Interface edits in a minibinder against a Ruegeria nuclear transport factor 2 family protein

The target is a nuclear transport factor 2 family protein from Ruegeria.

Target sequence: MFEKGATEMLFADALEKASSYAAAWSSNDPAQVAAHFAEDGAARLNSGKAIRGREAIASDYAAPFFRDFPGSSVLLHDFRLSGNHALFTGMLVGPGKRESSPVRLLGWEEWTLDDNGLIQLSLVWFDRDDHARQGGDTFS

Starting binder: QIKFSEVSELFWELFAILMRELGEKGGIKNYETFEKVFEKLEKYASKIKDYDDLEDFAEKVLKELQ

All structures and outcomes here are computed predictions, not experimental measurements.

The first mutant, Glu6→Trp + Ser8→Thr + Tyr31→His + Phe34→Thr, ranks worse than the starting design, which remains the running best. Originally, binder Tyr31 lies against target His77, Met91 and Leu106, and binder Phe34 covers target Thr89, Leu106 and Trp108. The mutant cannot be placed reliably, so its contacts are unknown. Threonine would probably cover that largely nonpolar patch poorly, though any of the edits could contribute.

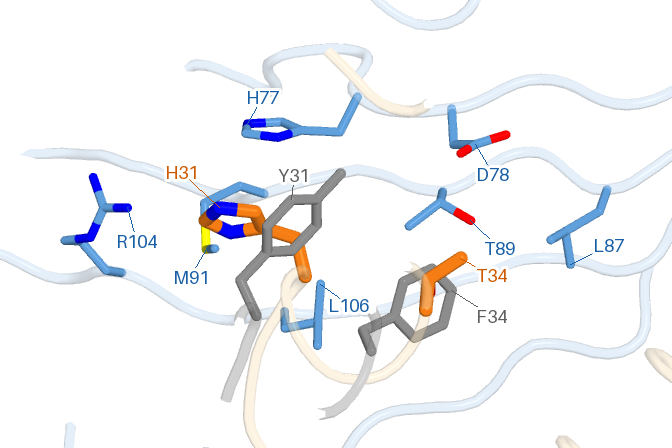
Tyr31→His + Phe34→Thr overlaid on the earlier pose near target His77, Thr89 and Leu106, with old side chains gray, new ones orange and target residues blue. Each close-up shows one of several predicted models, with close polar atoms joined by dashes; the description keeps to bonds found in a majority of the models.

Phe4→His + Arg20→Lys is predicted to be damaging, and leaves the binding mode uncertain. Phe4, on the binder's strand, normally rests among target Leu15, Leu76 and Phe79, while Arg20, on its first helix, forms a salt bridge with target Glu110. Histidine may be too polar for those hydrophobic neighbors, and lysine keeps the charge but lacks arginine's forked hydrogen-bonding group.

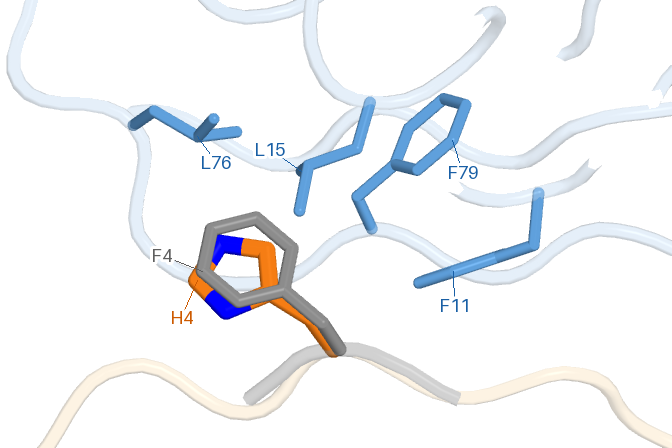
Phe4→His beside target Phe11, Leu15, Leu76 and Phe79.

With Lys3→Pro + Ala16→Val, the design ranks better and becomes the running best. Binder Lys3 had a backbone hydrogen bond to target Phe79, whereas the proline only grazes that stretch in this model. On the first helix, valine settles against target Glu110, which alanine hardly reached. The added packing may help, as may a stiffer lead-in to the strand, but the two cannot be separated.

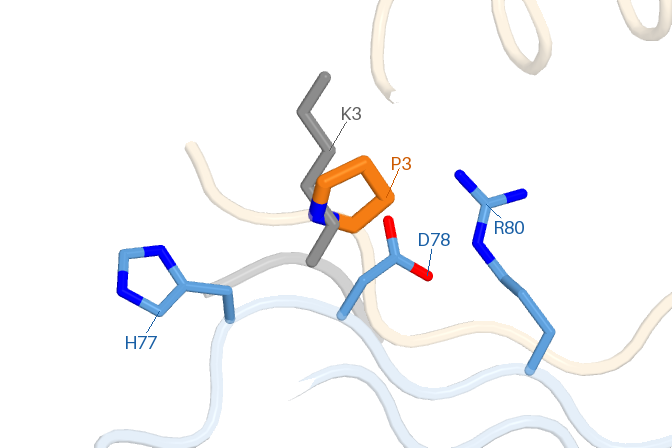
Lys3→Pro near target His77, Asp78 and Arg80.

Ile2→Asn + Ser8→Asp + Phe11→Ser is predicted to be advantageous, and all three edits are carried forward. Binder position 2 trades packing against target His77 and Asp78 for a backbone hydrogen bond to target Arg80. Position 8 still just brushes target Ser82, while binder Ser11 and Val7 lose contact with target Arg80. These contacts do not clearly explain the gain.

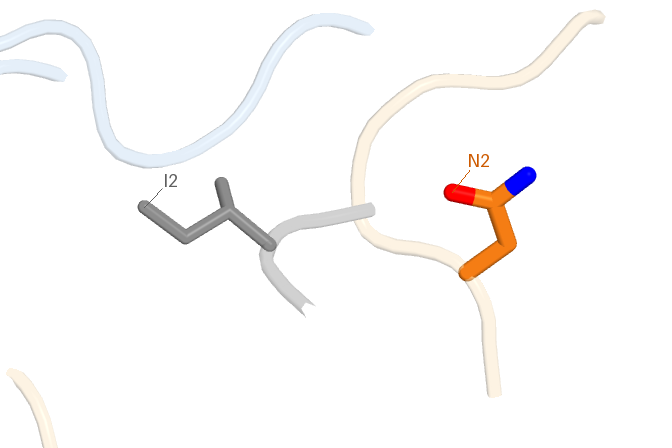
Ile2→Asn, with the old binder overlaid on the new pose.

Next, Asn2→His + Phe4→Asn + Phe34→Val ranks worse. Binder Phe4 had spread across target Phe11, Leu15 and Leu76 through Phe79; asparagine retains only Leu15 and Phe79, although it hydrogen-bonds to the latter's backbone. Binder Val34 falls short of target Trp108, and His2 gives up the backbone bond to target Arg80. Removing two buried-looking aromatic rings plausibly costs more than the new polar bond returns.

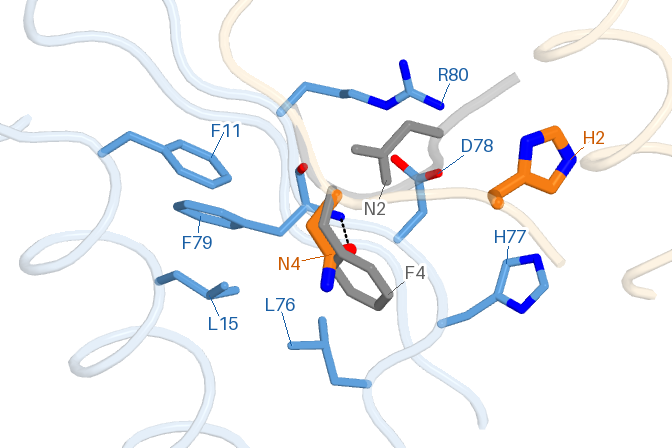
Phe4→Asn + Asn2→His with target Leu15, Leu76, Phe79 and Arg80.

The prediction for Ser5→Phe + Asn30→Asp + Phe34→Tyr is that it is damaging. Binder position 5 keeps its backbone pairing with target Phe79 and Leu81, but now leans on target Arg80 instead of hydrogen-bonding to it. Binder Tyr34 gains hydrogen bonds to target Asp78 and Thr89 while leaving Trp108, and binder Asp30 stays peripheral. Binder Pro3, Glu24 and Tyr31 also lose hydrogen bonds, perhaps offsetting the new ones.

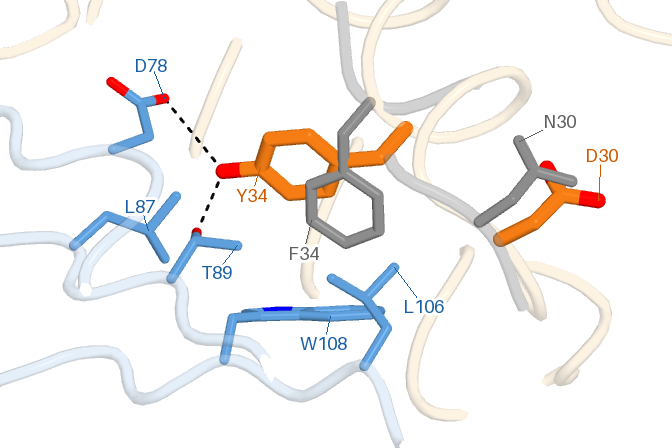
Phe34→Tyr + Asn30→Asp near target Asp78, Thr89, Leu106 and Trp108.

Glu6→Asp + Phe15→Leu ranks worse than the running best. Binder Glu6 lies along target Phe11 and Leu81, a contact the shorter aspartate loses despite carrying the same charge. Binder Leu15 still meets target Leu87, but binder Pro3, Ser5 and Val7 shed hydrogen bonds. This suggests a less well seated strand, which extra packing by the second helix does not make up for.

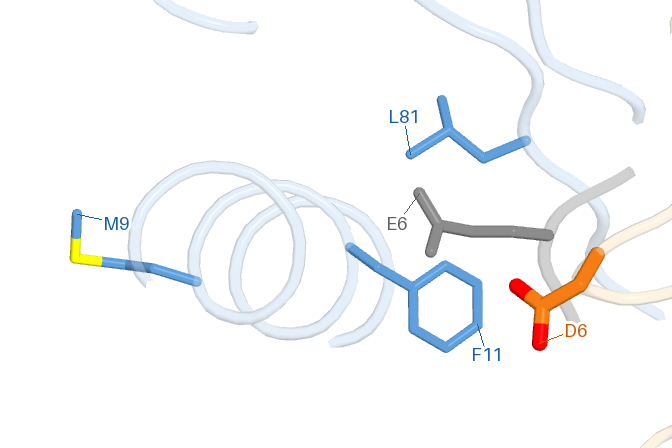
Glu6→Asp beside target Met9, Phe11 and Leu81.

The mutant Phe4→Tyr + Ile28→Leu + Tyr31→Phe + Phe34→Val is predicted to be damaging. Several contacts appear: binder Tyr4 hydrogen-bonds to the backbone of target Leu76, Leu28 reaches target Trp125, and Phe31 swaps a hydrogen bond to target His77 for wider packing. Binder Val34, however, keeps only target Leu106, abandoning Thr89 and Trp108. That loss is a reasonable suspect, although it is not tested alone.

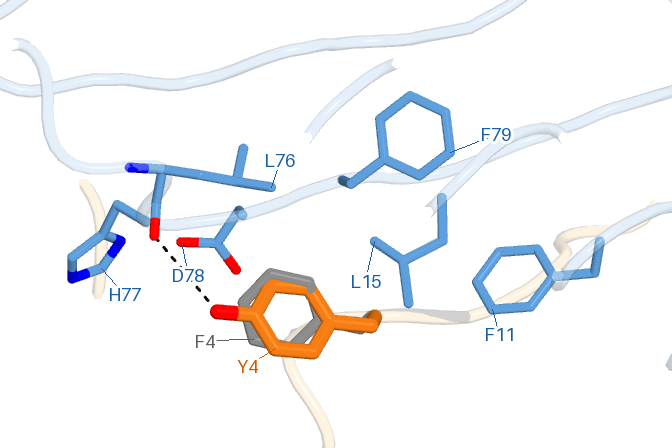
Phe4→Tyr among target Leu15, Leu76, Asp78 and Phe79.

Ser5→Gln + Trp12→Leu + Tyr31→Pro ranks worse. The broad ring of binder Trp12 spans target Ser82, His85, Ala86 and Leu87, whereas leucine meets only target Arg80 and His85. Binder Gln5 loses the hydrogen bond to target Arg80, and Pro31 withdraws from target His77 and Asp78. New hydrogen bonds from binder Glu9 to target Ser82 and His85 apparently do not compensate.

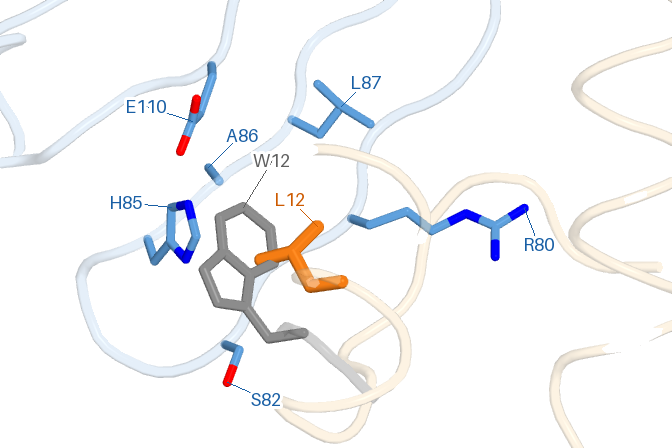
Trp12→Leu against target Arg80, Ser82, His85 and Leu87.

For Glu9→Tyr + Glu24→Gly + Ile28→Tyr, the ranking is far worse. Both tyrosines find partners, with binder Tyr9 engaging target Ser82 and His85, and Tyr28 covering target Leu106 and Trp108. Glycine erases the contacts of binder Glu24 with target Ser47 and Trp125, and binder Lys29 stops packing against target Asp127. Glycine's flexibility and the bulkier loop residue may together disturb the turn out of the first helix.

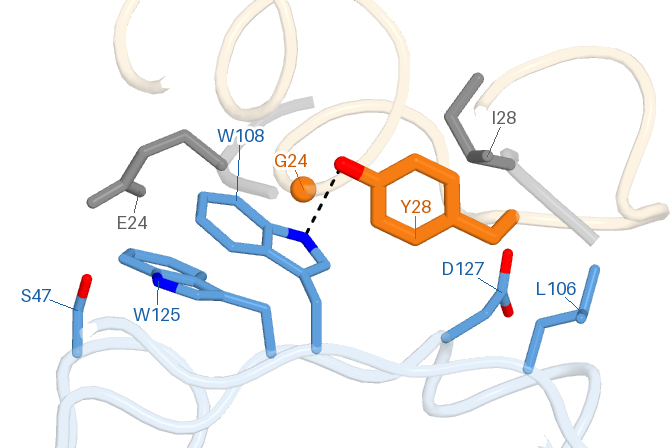
Ile28→Tyr + Glu24→Gly near target Ser47, Leu106, Trp108 and Trp125.

Asn2→Ala + Leu22→Met + Gly23→Ala + Tyr31→Ala is predicted to be severely damaging. Binder Ala2 lets go of target Arg80, and Ala31 loses target His77 and Asp78. Binder Ala23 now touches target Trp125, but its neighbor Glu24 leaves both that ring and target Ser47. Position 22 has no lasting contact either way. The losses are too scattered to blame one edit.

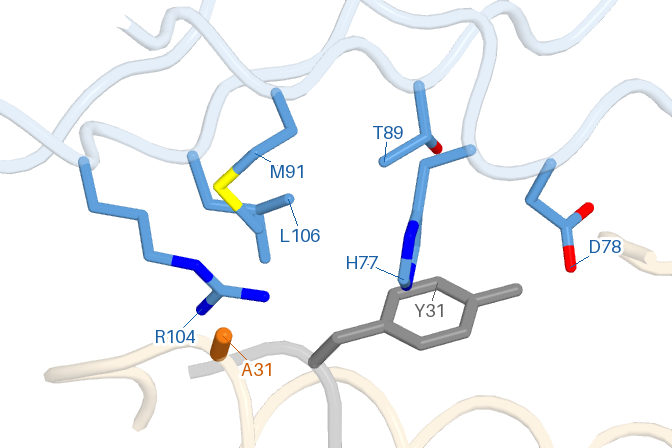
Tyr31→Ala with target His77, Asp78 and Leu106.

With Glu6→Ser + Phe38→Leu, the design ranks worse. Serine, like aspartate earlier, fails to reach target Phe11 and Leu81. On the binder's second helix, Phe38 had lain against target Asp78 and Arg80, and leucine merely skims the arginine. Both edits shrink a contacting side chain, and a flat ring probably suits arginine's planar group better than a branched chain does.

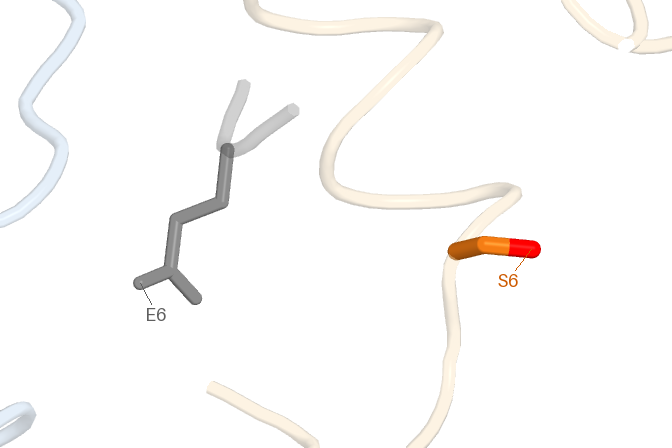
Glu6→Ser, with the old binder overlaid on the new pose.

Leu18→Ala + Gly23→His + Ile28→Leu + Tyr31→Pro ranks better and is the new running best. Where glycine offered almost nothing, binder His23 sits against target Trp108 and Trp125 and hydrogen-bonds to the backbone of target Phe126. Binder Leu28 preserves contact with target Trp108, Phe38 gains target Thr89, and Ala18 stays off the interface. Histidine is the likeliest contributor, though it is not isolated. The gain comes despite losing the hydrogen bonds of binder Tyr31 and Glu24, so neither appears essential here.

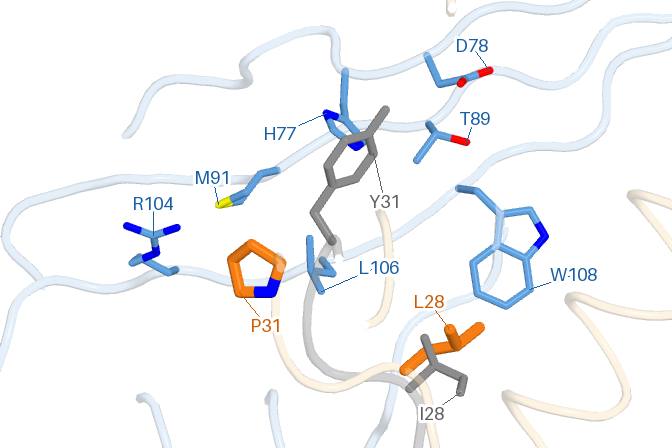
Tyr31→Pro + Ile28→Leu near target His77, Arg104, Leu106 and Trp108.

Glu6→Gly + Met19→Ile + Phe34→Lys is predicted to be highly damaging, and no dependable complex emerges. All three original residues supply packing: Glu6 against target Phe11 and Leu81, Met19 against target Trp108, and Phe34 across target Thr89, Leu106 and Trp108. Burying a charged lysine in that last patch would probably be costly, and glycine may also loosen the strand.

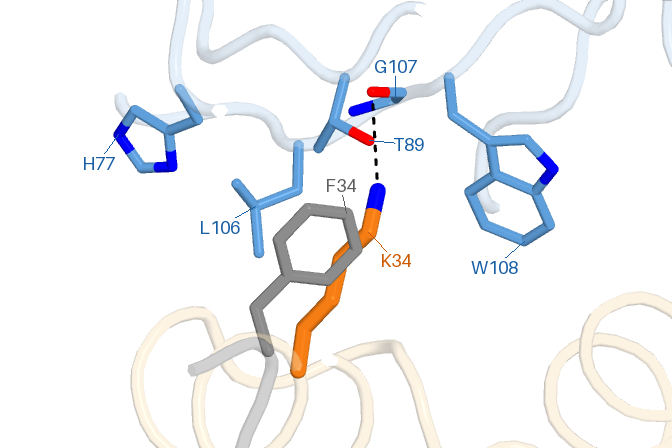
Phe34→Lys beside target Thr89, Leu106 and Trp108.

The mutant Phe4→Pro + Val7→Ile + Asp8→Gln + Glu9→Asn ranks far worse, with its position on the target unresolved. In the running best, binder Phe4 fills the patch around target Leu15 and Phe79, Val7 pairs with the backbone of target Leu81, and positions 8 and 9 make only glancing contact. Proline within the strand removes both an aromatic ring and a backbone hydrogen-bond donor, which could undermine packing and pairing together.

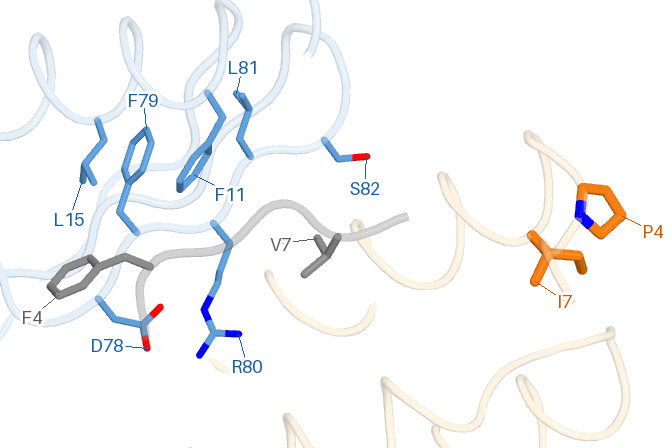
Phe4→Pro + Val7→Ile overlaid on the earlier pose near target Leu15, Phe79 and Leu81.

Asp8→Leu + Lys29→Arg + Phe34→Tyr + Phe38→Trp is predicted to be very damaging, and yields no trustworthy placement. Beforehand, binder Lys29 forms a salt bridge with target Asp127, Phe34 and Phe38 share the surface around target Thr89, and Asp8 is marginal. Enlarging both neighboring rings might crowd that surface, but there are no new contacts to confirm it.

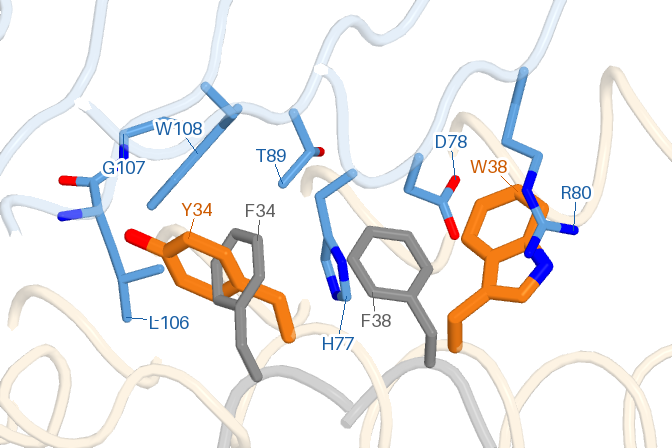
Phe34→Tyr + Phe38→Trp overlaid on the earlier pose near target Asp78, Arg80, Thr89 and Trp108.

Ser5→Gln + Asn30→Asp + Leu41→Val ranks worse. Binder Gln5 keeps the strand pairing but replaces serine's hydrogen bond to target Arg80 with simple packing, as larger residues here did before. Binder Asp30 only brushes target Leu106, and position 41 stays clear of the target. Serine's short hydroxyl seems well matched to the arginine, although the valine could also affect the binder's own fold.

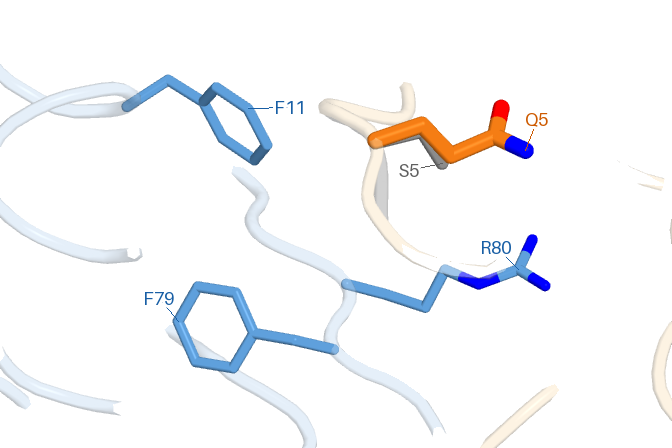
Ser5→Gln beside target Phe11, Phe79 and Arg80.

With Asn2→Tyr + Glu6→Phe + His23→Met + Lys29→Met, the design ranks far worse and cannot be positioned with confidence. Methionine can reproduce neither histidine's polar contact with the backbone of target Phe126 nor lysine's salt bridge with target Asp127. Those losses may matter, as may the added bulk where binder Asn2 met target Arg80 and Glu6 met target Phe11 and Leu81.

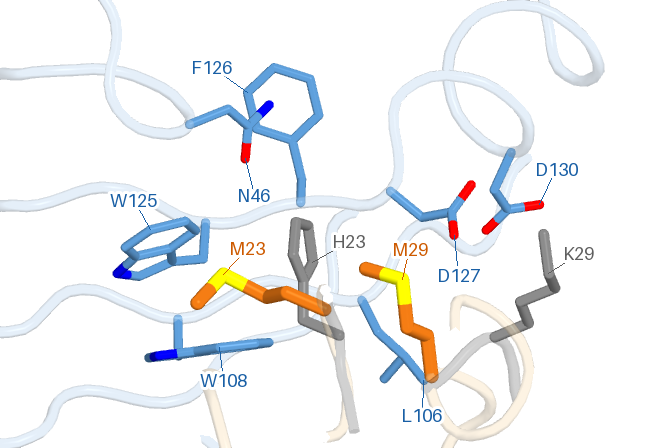
His23→Met + Lys29→Met overlaid on the earlier pose near target Trp108, Trp125, Phe126 and Asp127.

Pro3→Tyr + Ser5→Asp + Phe15→Tyr + Asn30→Leu is predicted to be strongly damaging, and its bound arrangement is unclear. Binder Pro3, Ser5 and Phe15 all converge on target Arg80 in the running best, and the first two also bond to the backbone of target Phe79. Binder Asn30 is peripheral. Remodeling that cluster at once may disrupt the pairing, particularly as aspartate is a poor strand former.

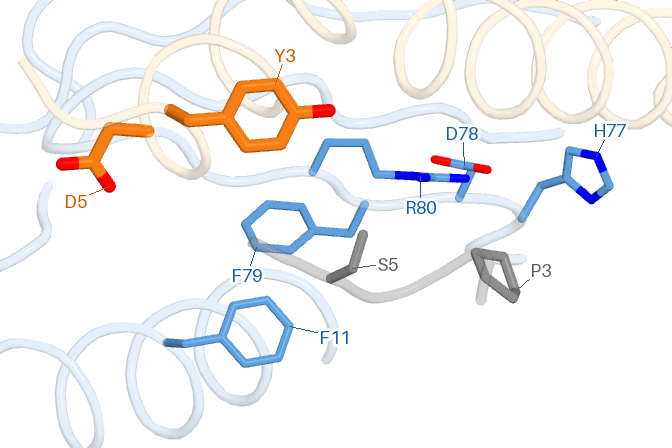
Pro3→Tyr + Ser5→Asp overlaid on the earlier pose near target Asp78, Phe79 and Arg80.

The best design overall carries Ile2→Asn + Lys3→Pro + Ser8→Asp + Phe11→Ser + Ala16→Val + Leu18→Ala + Gly23→His + Ile28→Leu + Tyr31→Pro. It ranks far better than the start, and its interface is predicted with confidence.

Final binder: QNPFSEVDELSWELFVIAMRELHEKGGLKNPETFEKVFEKLEKYASKIKDYDDLEDFAEKVLKELQ

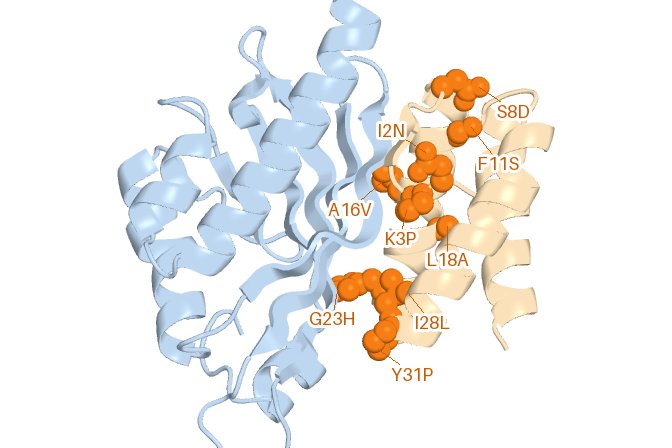
The final complex, with the target pale blue, the binder pale orange and side chains that differ from the start as orange spheres.

The predictions favor a binder that pairs a short strand with the backbone of target Phe79 and Leu81. Along that strand they favor phenylalanine at binder position 4 for the hydrophobic patch, serine at 5 to hydrogen-bond with target Arg80, and glutamate's reach at 6. Proline is accommodated at position 3, just ahead of the strand.

On the binder's helices, the favored pattern is broad nonpolar coverage: Trp12 by target His85, Phe15 and Phe38 by target Leu87, and Met19 and Phe34, joined by loop residue Leu28, around target Trp108. Binder Val16 adds packing at target Glu110, and His23 offers a hydrogen-bonding ring beside target Trp125. Salt bridges from binder Arg20, Lys29 and Glu42 to target Glu110, Asp127 and Arg80, respectively, complete the interface.

The predictions disfavor proline or glycine within the strand, larger residues at binder position 5, and replacement of binder Phe4, Trp12, Phe34 or Phe38, even when new hydrogen bonds appear. Because every mutant combines edits, these preferences for individual positions remain inferences.